Variants of a minibinder against a Hymenobacter ferritin-like protein

The target is a ferritin-like domain-containing protein from Hymenobacter.

Target sequence: MPLRLPVATTAQTGLFIVTTPSGTGTSSTPFTVLPQFVNVGTGDLGVLDYAYALEQLEAAFYAWVKAAPPADFFVAERENFTQIAAHEAIHRDFFKVVINRDAPGKIIPDLTPVFDTIDFTKRASVLNAARTFEDLGVAAHNGAAKFLSNAAYLVIMGKIVSVEARHSTYVRDLITPDSFASADVVDDVYGLDSAKSPAEVAALVNVFLVAGSKLDVSGLA

Starting binder sequence: MDPIDMRAFSPINIKFFLRAMISFMKNLLKHFPDLPEEMKAQMRKLIKMAQDIIELLSAGGTMDNPEIADMLDDFFDEFDDLFPF

Structure prediction before any mutation:
Amino acid sequence: MPLRLPVATTAQTGLFIVTTPSGTGTSSTPFTVLPQFVNVGTGDLGVLDYAYALEQLEAAFYAWVKAAPPADFFVAERENFTQIAAHEAIHRDFFKVVINRDAPGKIIPDLTPVFDTIDFTKRASVLNAARTFEDLGVAAHNGAAKFLSNAAYLVIMGKIVSVEARHSTYVRDLITPDSFASADVVDDVYGLDSAKSPAEVAALVNVFLVAGSKLDVSGLA
Amino acid sequence: MDPIDMRAFSPINIKFFLRAMISFMKNLLKHFPDLPEEMKAQMRKLIKMAQDIIELLSAGGTMDNPEIADMLDDFFDEFDDLFPF
Repeated sequence: MPLRLPVATTAQTGLFIVTTPSGTGTSSTPFTVLPQFVNVGTGDLGVLDYAYALEQLEAAFYAWVKAAPPADFFVAERENFTQIAAHEAIHRDFFKVVINRDAPGKIIPDLTPVFDTIDFTKRASVLNAARTFEDLGVAAHNGAAKFLSNAAYLVIMGKIVSVEARHSTYVRDLITPDSFASADVVDDVYGLDSAKSPAEVAALVNVFLVAGSKLDVSGLA
Repeated sequence: MDPIDMRAFSPINIKFFLRAMISFMKNLLKHFPDLPEEMKAQMRKLIKMAQDIIELLSAGGTMDNPEIADMLDDFFDEFDDLFPF
């Protein structure tokens, strides 16, 4: 049963009565009504929080694969996905450290993923999802770089783009080329669009985030 | 190199990687004309190196050719010098 509350634009604290299928709302203490969207902000900090949001989603995805890899993964694939999971967790934690160092108190919250469209028991489903997230990570970081002003953050973004592109290349190489692996037949047409605007990225990633974790990237325009 | 060795991959997927790097560096050159001239020159050099590798792979080369493999290693070394952590 869907819960229907007014959409909050900022965090609000107060007492109210909420009845949901999952719980009872006994409010002897105030509840905070969180915004429907997480606003990443503007400028350098906005880009860092945007990147941190994406790394949280990617790290969560690979953590799910690591916890219960599909039975049809090869041993080498399990090992490599474990290493990718470690890399994505390091990227997430790196952005968390940088944001807390450079803008204490401004970091976005922990996000909650929704992976209902991914069958984690099937190699093909996991590989297609991994390619989607890695391609999107490359496109997202590339498309957001122009909003940076600090050269140290540009250096960070270049390294992240390189690592995510390496991960995407690995995953693409594992996917059995079938009906339309013919992108190489038309080399120059399909390899050139590796930057996406924050708005384009948010439209794609928000389907993988619960309400209250969905991204508002309007500050990066 | 990390445990995912790019030299074991197909030419199609190596070209995808290189095009993503070219796109990123071209985007930086476009939007940050005031970057240090040495940094911009290094990015242009890296773009040229990547384009040369793509051309060899498109002409039928593979990573079994040690010259192409060495060019890719040189690209990574130069990229990491420009974008270190």

Every binding outcome here is computed from the interface of a predicted structure, and nothing is measured.

The first variant carries F83Y, in the binder's C-terminal loop, where F83 rests against target V155 and G158. The mutation is computed to be unfavorable, and the starting design remains the parent sequence. Y83 only grazes V155, binder D80 loses its salt bridge to target K159, and binder F85 leaves target K159 and I160. The added hydroxyl probably suits this nonpolar patch poorly and unsettles the tail.

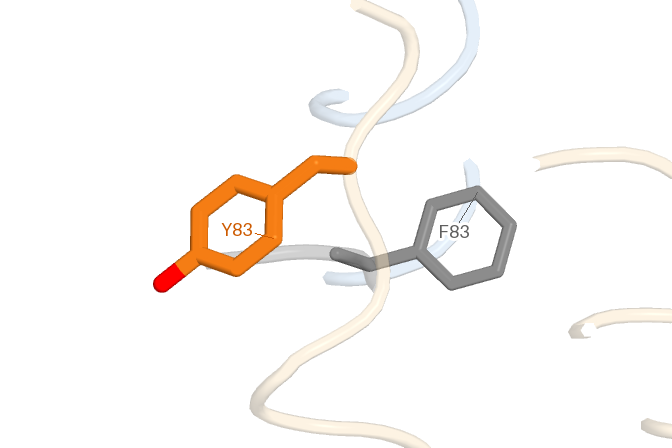
F83Y with the old binder laid onto the new pose, the old side chain gray and the new one orange; target residues, blue in close-ups, are too distant to be drawn here. Throughout, dashed lines are the polar contacts of just the one model drawn; the text follows the consensus of the predictions, so the two can differ.

F16E puts an acid in binder helix 1, where F16 lies against target R172. Predicted affinity falls, so F16 stays. E16 touches target L192 and forms no salt bridge with R172. A broad ring may be a better partner for this arginine than a carboxylate that fails to pair with it.

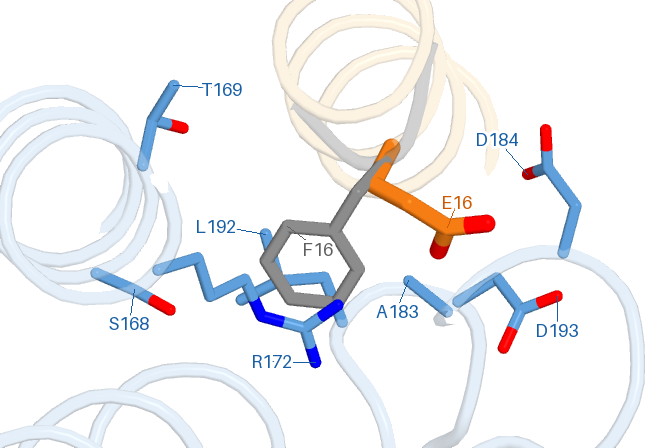
F16E, with target residues including T169, R172 and L192.

N27D changes a helix 1 residue that hydrogen bonds to both the side chain and the backbone of target N142. The variant ranks far lower and is dropped. Its binding pose is too uncertain for new contacts to be read. A plausible cause is that aspartate lacks the amide NH2 with which asparagine can donate a hydrogen bond to a backbone carbonyl.

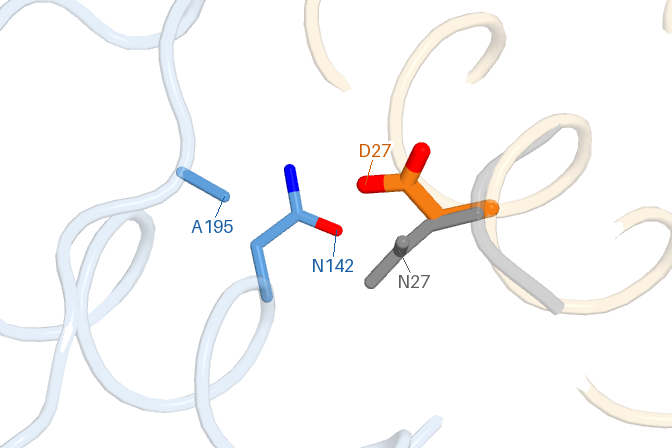
N27D, with target N142 and A195.

F32H alters the loop after binder helix 1, where F32 touches target A145, K146, L148 and L154. The predicted effect is positive, and this variant becomes the parent sequence. H32 stays against K146 and L154 and adds a hydrogen bond to the backbone of A145. Histidine likely fits because it keeps a flat ring while offering a polar partner to the target backbone.

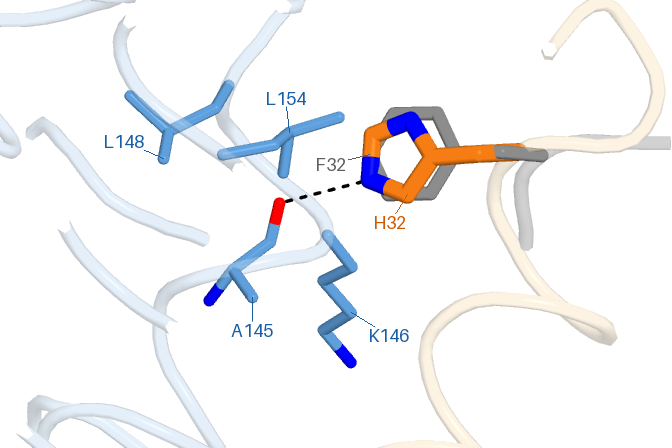
F32H, with target A145, K146, L148 and L154.

L82A shortens a residue in binder helix 3 that only brushes target V155. Predicted affinity is essentially unchanged, and L82 is retained. A82 has the same marginal contact, while binder M21 loses touch with target V161. The leucine side chain appears to contribute little to the interface.

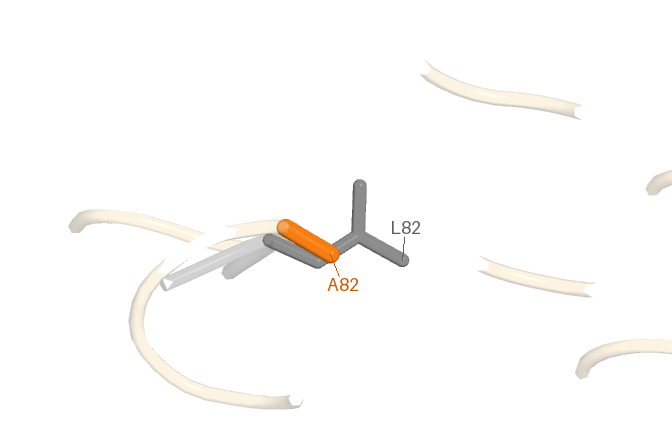
L82A, with no target residue near enough to be drawn.

F24V replaces a helix 1 ring that sits against target N142, M157, G158 and V161. The modelled interaction gets weaker, and F24 stays. V24 keeps N142 and V161 but reaches neither M157 nor G158, and binder F79 also leaves G158. Valine is probably too short for this site, and new contacts from binder N27 to target N142 and binder F83 to target K159 do not make up for it.

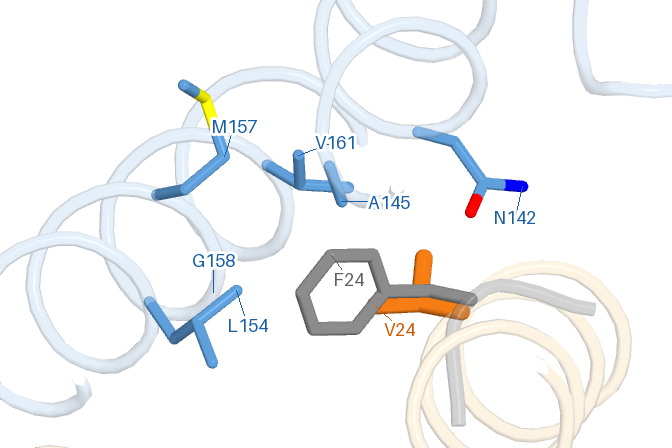
F24V, with target residues including N142, M157, G158 and V161.

F24L puts leucine in place of the same ring, whose target partners are N142, M157, G158 and V161. The variant ranks about level with the parent sequence and is not adopted. L24 gives up M157 but keeps the others, although binder F79 again leaves G158. Set beside valine, this suggests that reaching G158 from position 24 matters more than aromaticity or the M157 contact.

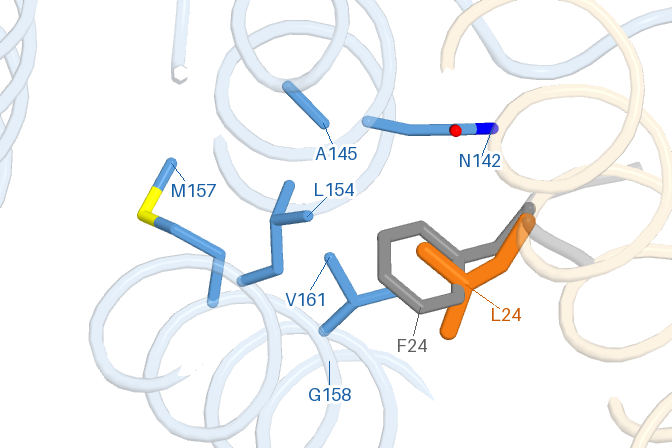
F24L, with target residues including N142, M157, G158 and V161.

R19A removes a long, charged side chain from binder helix 1, where it touches target G191. The predicted effect is neutral, and R19 remains. A19 just skims target V189, and binder F16 picks up a contact with target L192. The arginine seems dispensable in this background.

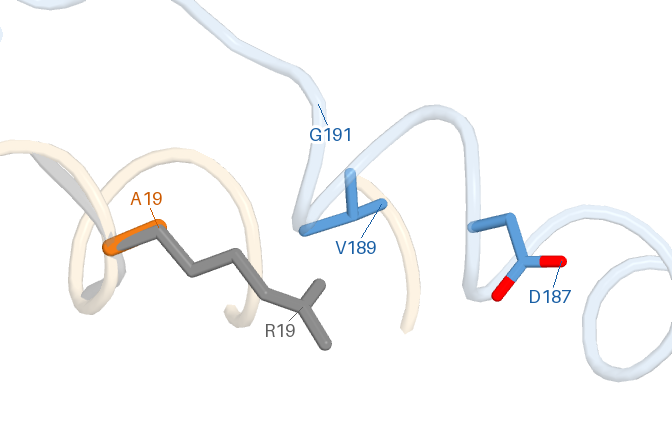
R19A, with target D187, V189 and G191.

A20Y enlarges a helix 1 residue that lies at the edge of contact with target V138, A165 and S194. Predicted affinity holds steady, so the parent sequence keeps A20. Y20 settles against these residues and hydrogen bonds to target D135. There is evidently room for a ring, but the contacts do not explain why filling it brings no gain.

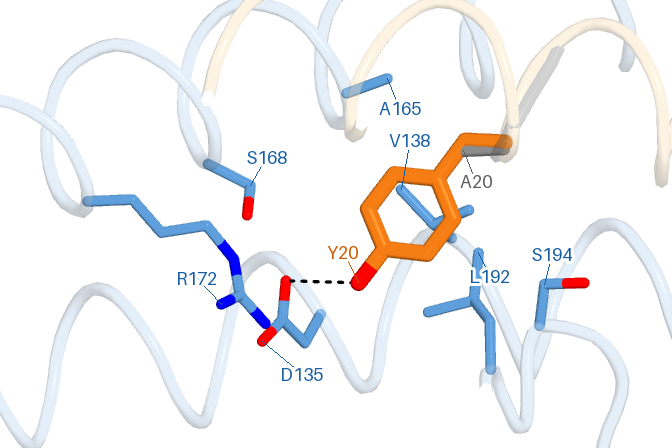
A20Y, with target residues including D135, V138, A165 and S194.

F17R places a positive charge in binder helix 1, where F17 leans on target A165 and R166. The mutation is computed to be strongly unfavorable and is discarded. R17 keeps those contacts and hydrogen bonds to target S162, but its charge sits close to that of R166. Binder M6, M21 and F76 also lose their respective contacts with target T169, V161 and R166. Repulsion between the arginines likely disturbs the surrounding packing.

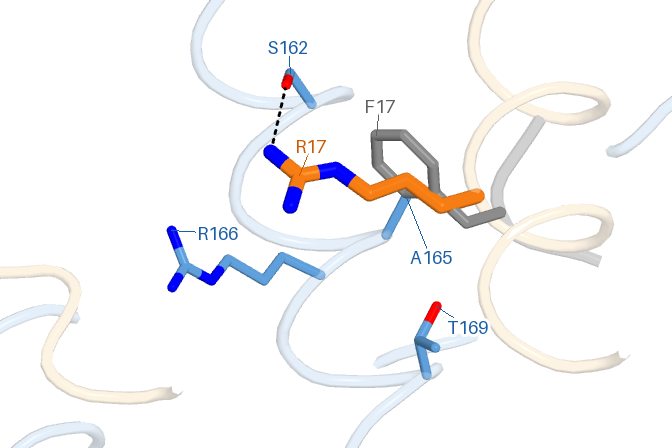
F17R, with target S162, A165, R166 and T169.

F24I returns to the binder ring that covers target N142, M157, G158 and V161. The variant ranks lower, and F24 is kept. Like valine, I24 reaches only N142 and V161. Binder H32 gains a hydrogen bond to the backbone of target L148, while binder M21 and F79 part from target V161 and G158, respectively. Since isoleucine and leucine are the same size, shape is the likely issue: branching next to the backbone seems to keep the side chain from G158.

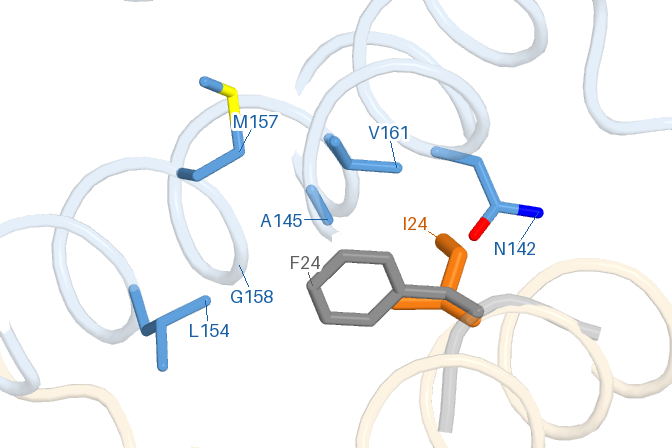
F24I, with target residues including N142, M157, G158 and V161.

I12K adds a charge near the start of binder helix 1, where I12 makes only glancing contact with target D178 and D184. The modelled interaction is about as strong as before, and I12 stays. K12 finds no lasting partner on the target. Nearby acids are apparently not enough to hold a flexible lysine in a salt bridge.

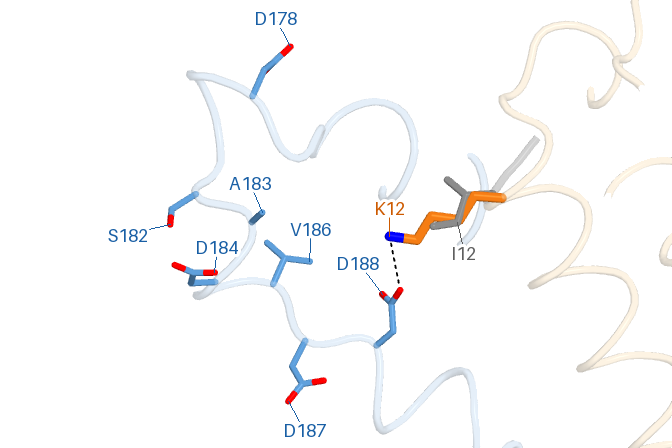
I12K, with target residues including D178, D184, D187 and D188.

I4V trims a residue in the binder's N-terminal loop that nestles against target I84, H167 and Y170. The ranking hardly moves, and the mutation is not carried forward. V4 has no consistent target contact, which suggests that the packing of I4 adds little to predicted binding.

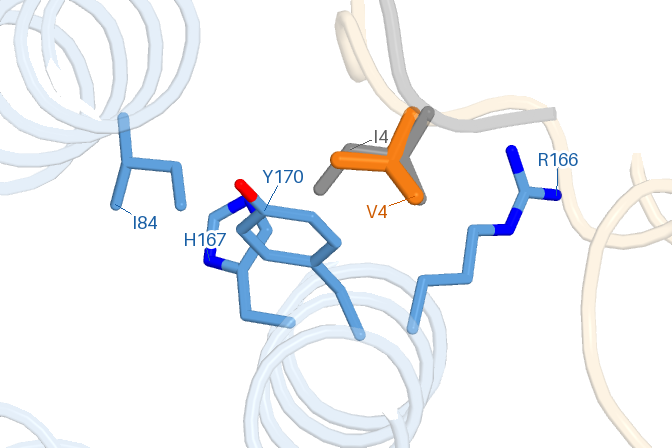
I4V, with target I84, R166, H167 and Y170.

F17V puts a small nonpolar residue in place of the helix 1 ring that meets target A165 and R166. The predicted effect is negative, so F17 remains. V17 touches only A165, and binder M21 loses target V161. The penalty is milder than with arginine, consistent with a site that wants enough bulk to reach R166 and tolerates a positive charge especially poorly.

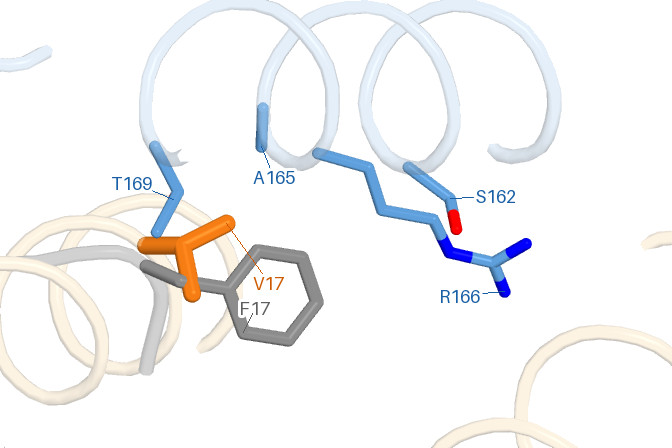
F17V, with target S162, A165, R166 and T169.

F9R changes the binder's N-terminal loop, where F9 lies across target T169, Y170 and D173. Predicted affinity rises sharply, and the parent sequence now carries both F9R and F32H. R9 keeps the T169 and Y170 contacts and forms a salt bridge with D173. The backbone of binder M1 gains a hydrogen bond to target N80, and binder P3 meets target N80 and I84, while binder I4 leaves Y170. Arginine probably preserves packing with its long stem while pairing with the acid, and the rearranged N-terminus may also help.

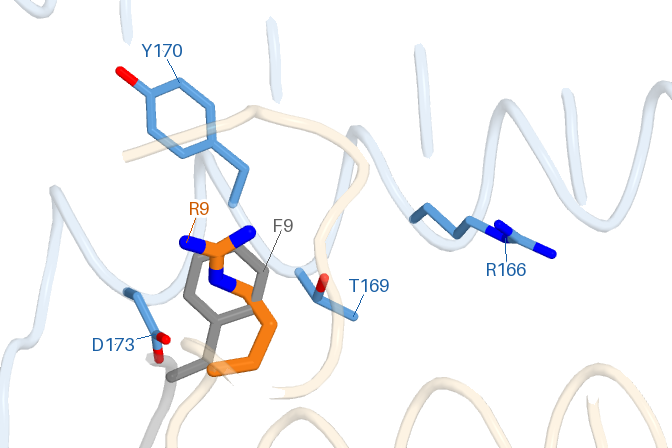
F9R, with target R166, T169, Y170 and D173.

A20M lengthens the helix 1 alanine, which now only skirts target V138 and A165. The mutation is computed to be neutral and is left out. M20 makes fuller contact with both residues. As with tyrosine, extra bulk fits here without an evident benefit.

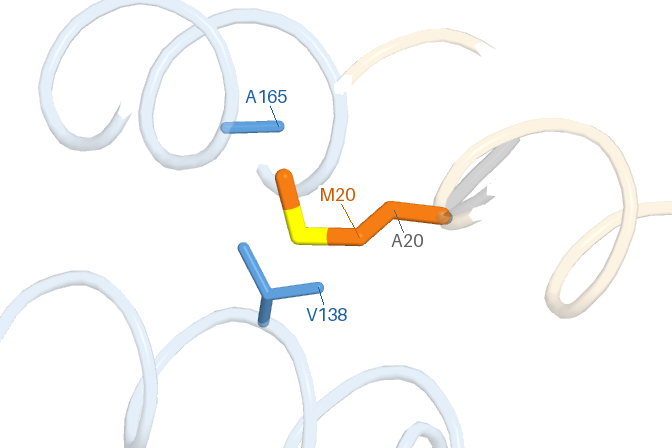
A20M, with target V138 and A165.

N13D alters a helix 1 residue that touches target T169 and R172 and hydrogen bonds to target D173. The modelled interaction gets weaker, and N13 is retained. D13 still meets T169 but places a negative charge beside D173, which loses its salt bridge with binder R9 and its hydrogen bonds with binder S10. Binder R9 gains a hydrogen bond to T169, and binder I4 and F16 gain contacts with target H87 and T169, respectively. Repulsion likely breaks up the network around D173, at a cost these additions do not repay.

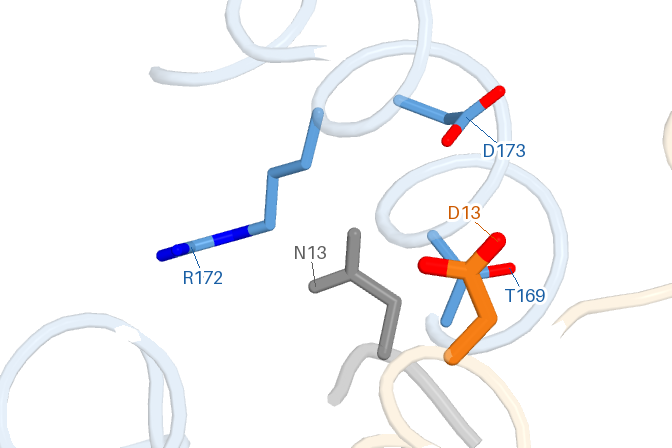
N13D, with target T169, R172 and D173.

F76N puts a small polar residue in binder helix 3, where F76 lies along target R166. Predicted affinity stays about the same, and F76 is kept. N76 scarcely reaches R166, but binder D80 forms a salt bridge with that arginine. Binder F16 and F85 gain contacts with target S168 and I160, respectively, and binder M1 loses its hydrogen bond to target N80. The gains and losses may roughly cancel.

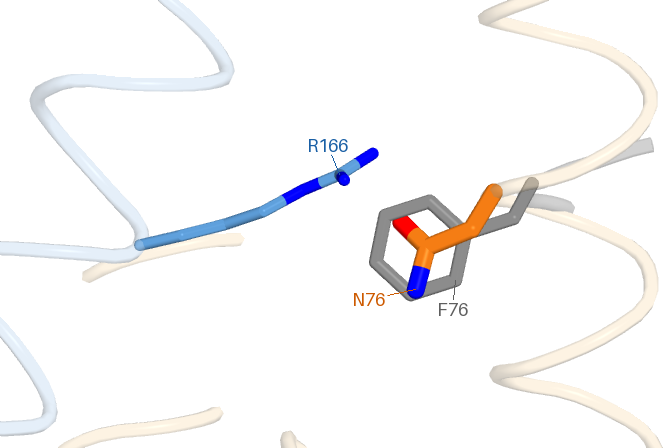
F76N, with target R166.

The best design overall carries F9R and F32H. It ranks far higher than the starting design, and its interface is predicted with confidence.

Final binder sequence: MDPIDMRARSPINIKFFLRAMISFMKNLLKHHPDLPEEMKAQMRKLIKMAQDIIELLSAGGTMDNPEIADMLDDFFDEFDDLFPF

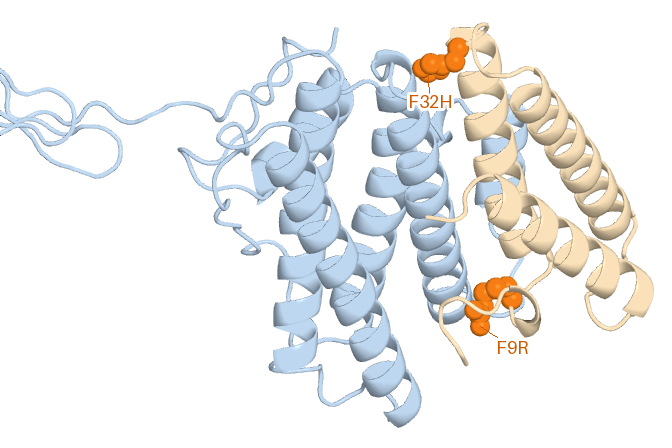
The whole final complex, with the target pale blue, the binder pale orange and the side chains changed by F9R and F32H as orange spheres.

The predictions favor a binder that lays nonpolar side chains along the target helix running from V155 to D173, with matched polar groups toward either end. Target D173 is best served by arginine at binder position 9, supported by hydrogen bonds from binder S10 and N13. At the other end, binder position 27 needs its neutral amide facing target N142, and position 32 does better with histidine, which can hydrogen bond to the target backbone, than with phenylalanine.

For packing, the predictions favor phenylalanine at binder position 16 against target R172, at 17 against target A165 and R166, and at 83 against target V155 and G158. Binder position 24 needs a nonpolar side chain that reaches target G158, either phenylalanine or leucine. Binder positions 4, 12, 19, 20, 76 and 82 tolerate the substitutions tried, with no clear predicted gain.

The changes to avoid in the binder, according to the predictions, are like charges beside the target's own (arginine at 17, aspartate at 13), acids at 16 or 27, valine at 17, valine or isoleucine at 24, and a hydroxyl on the ring at 83.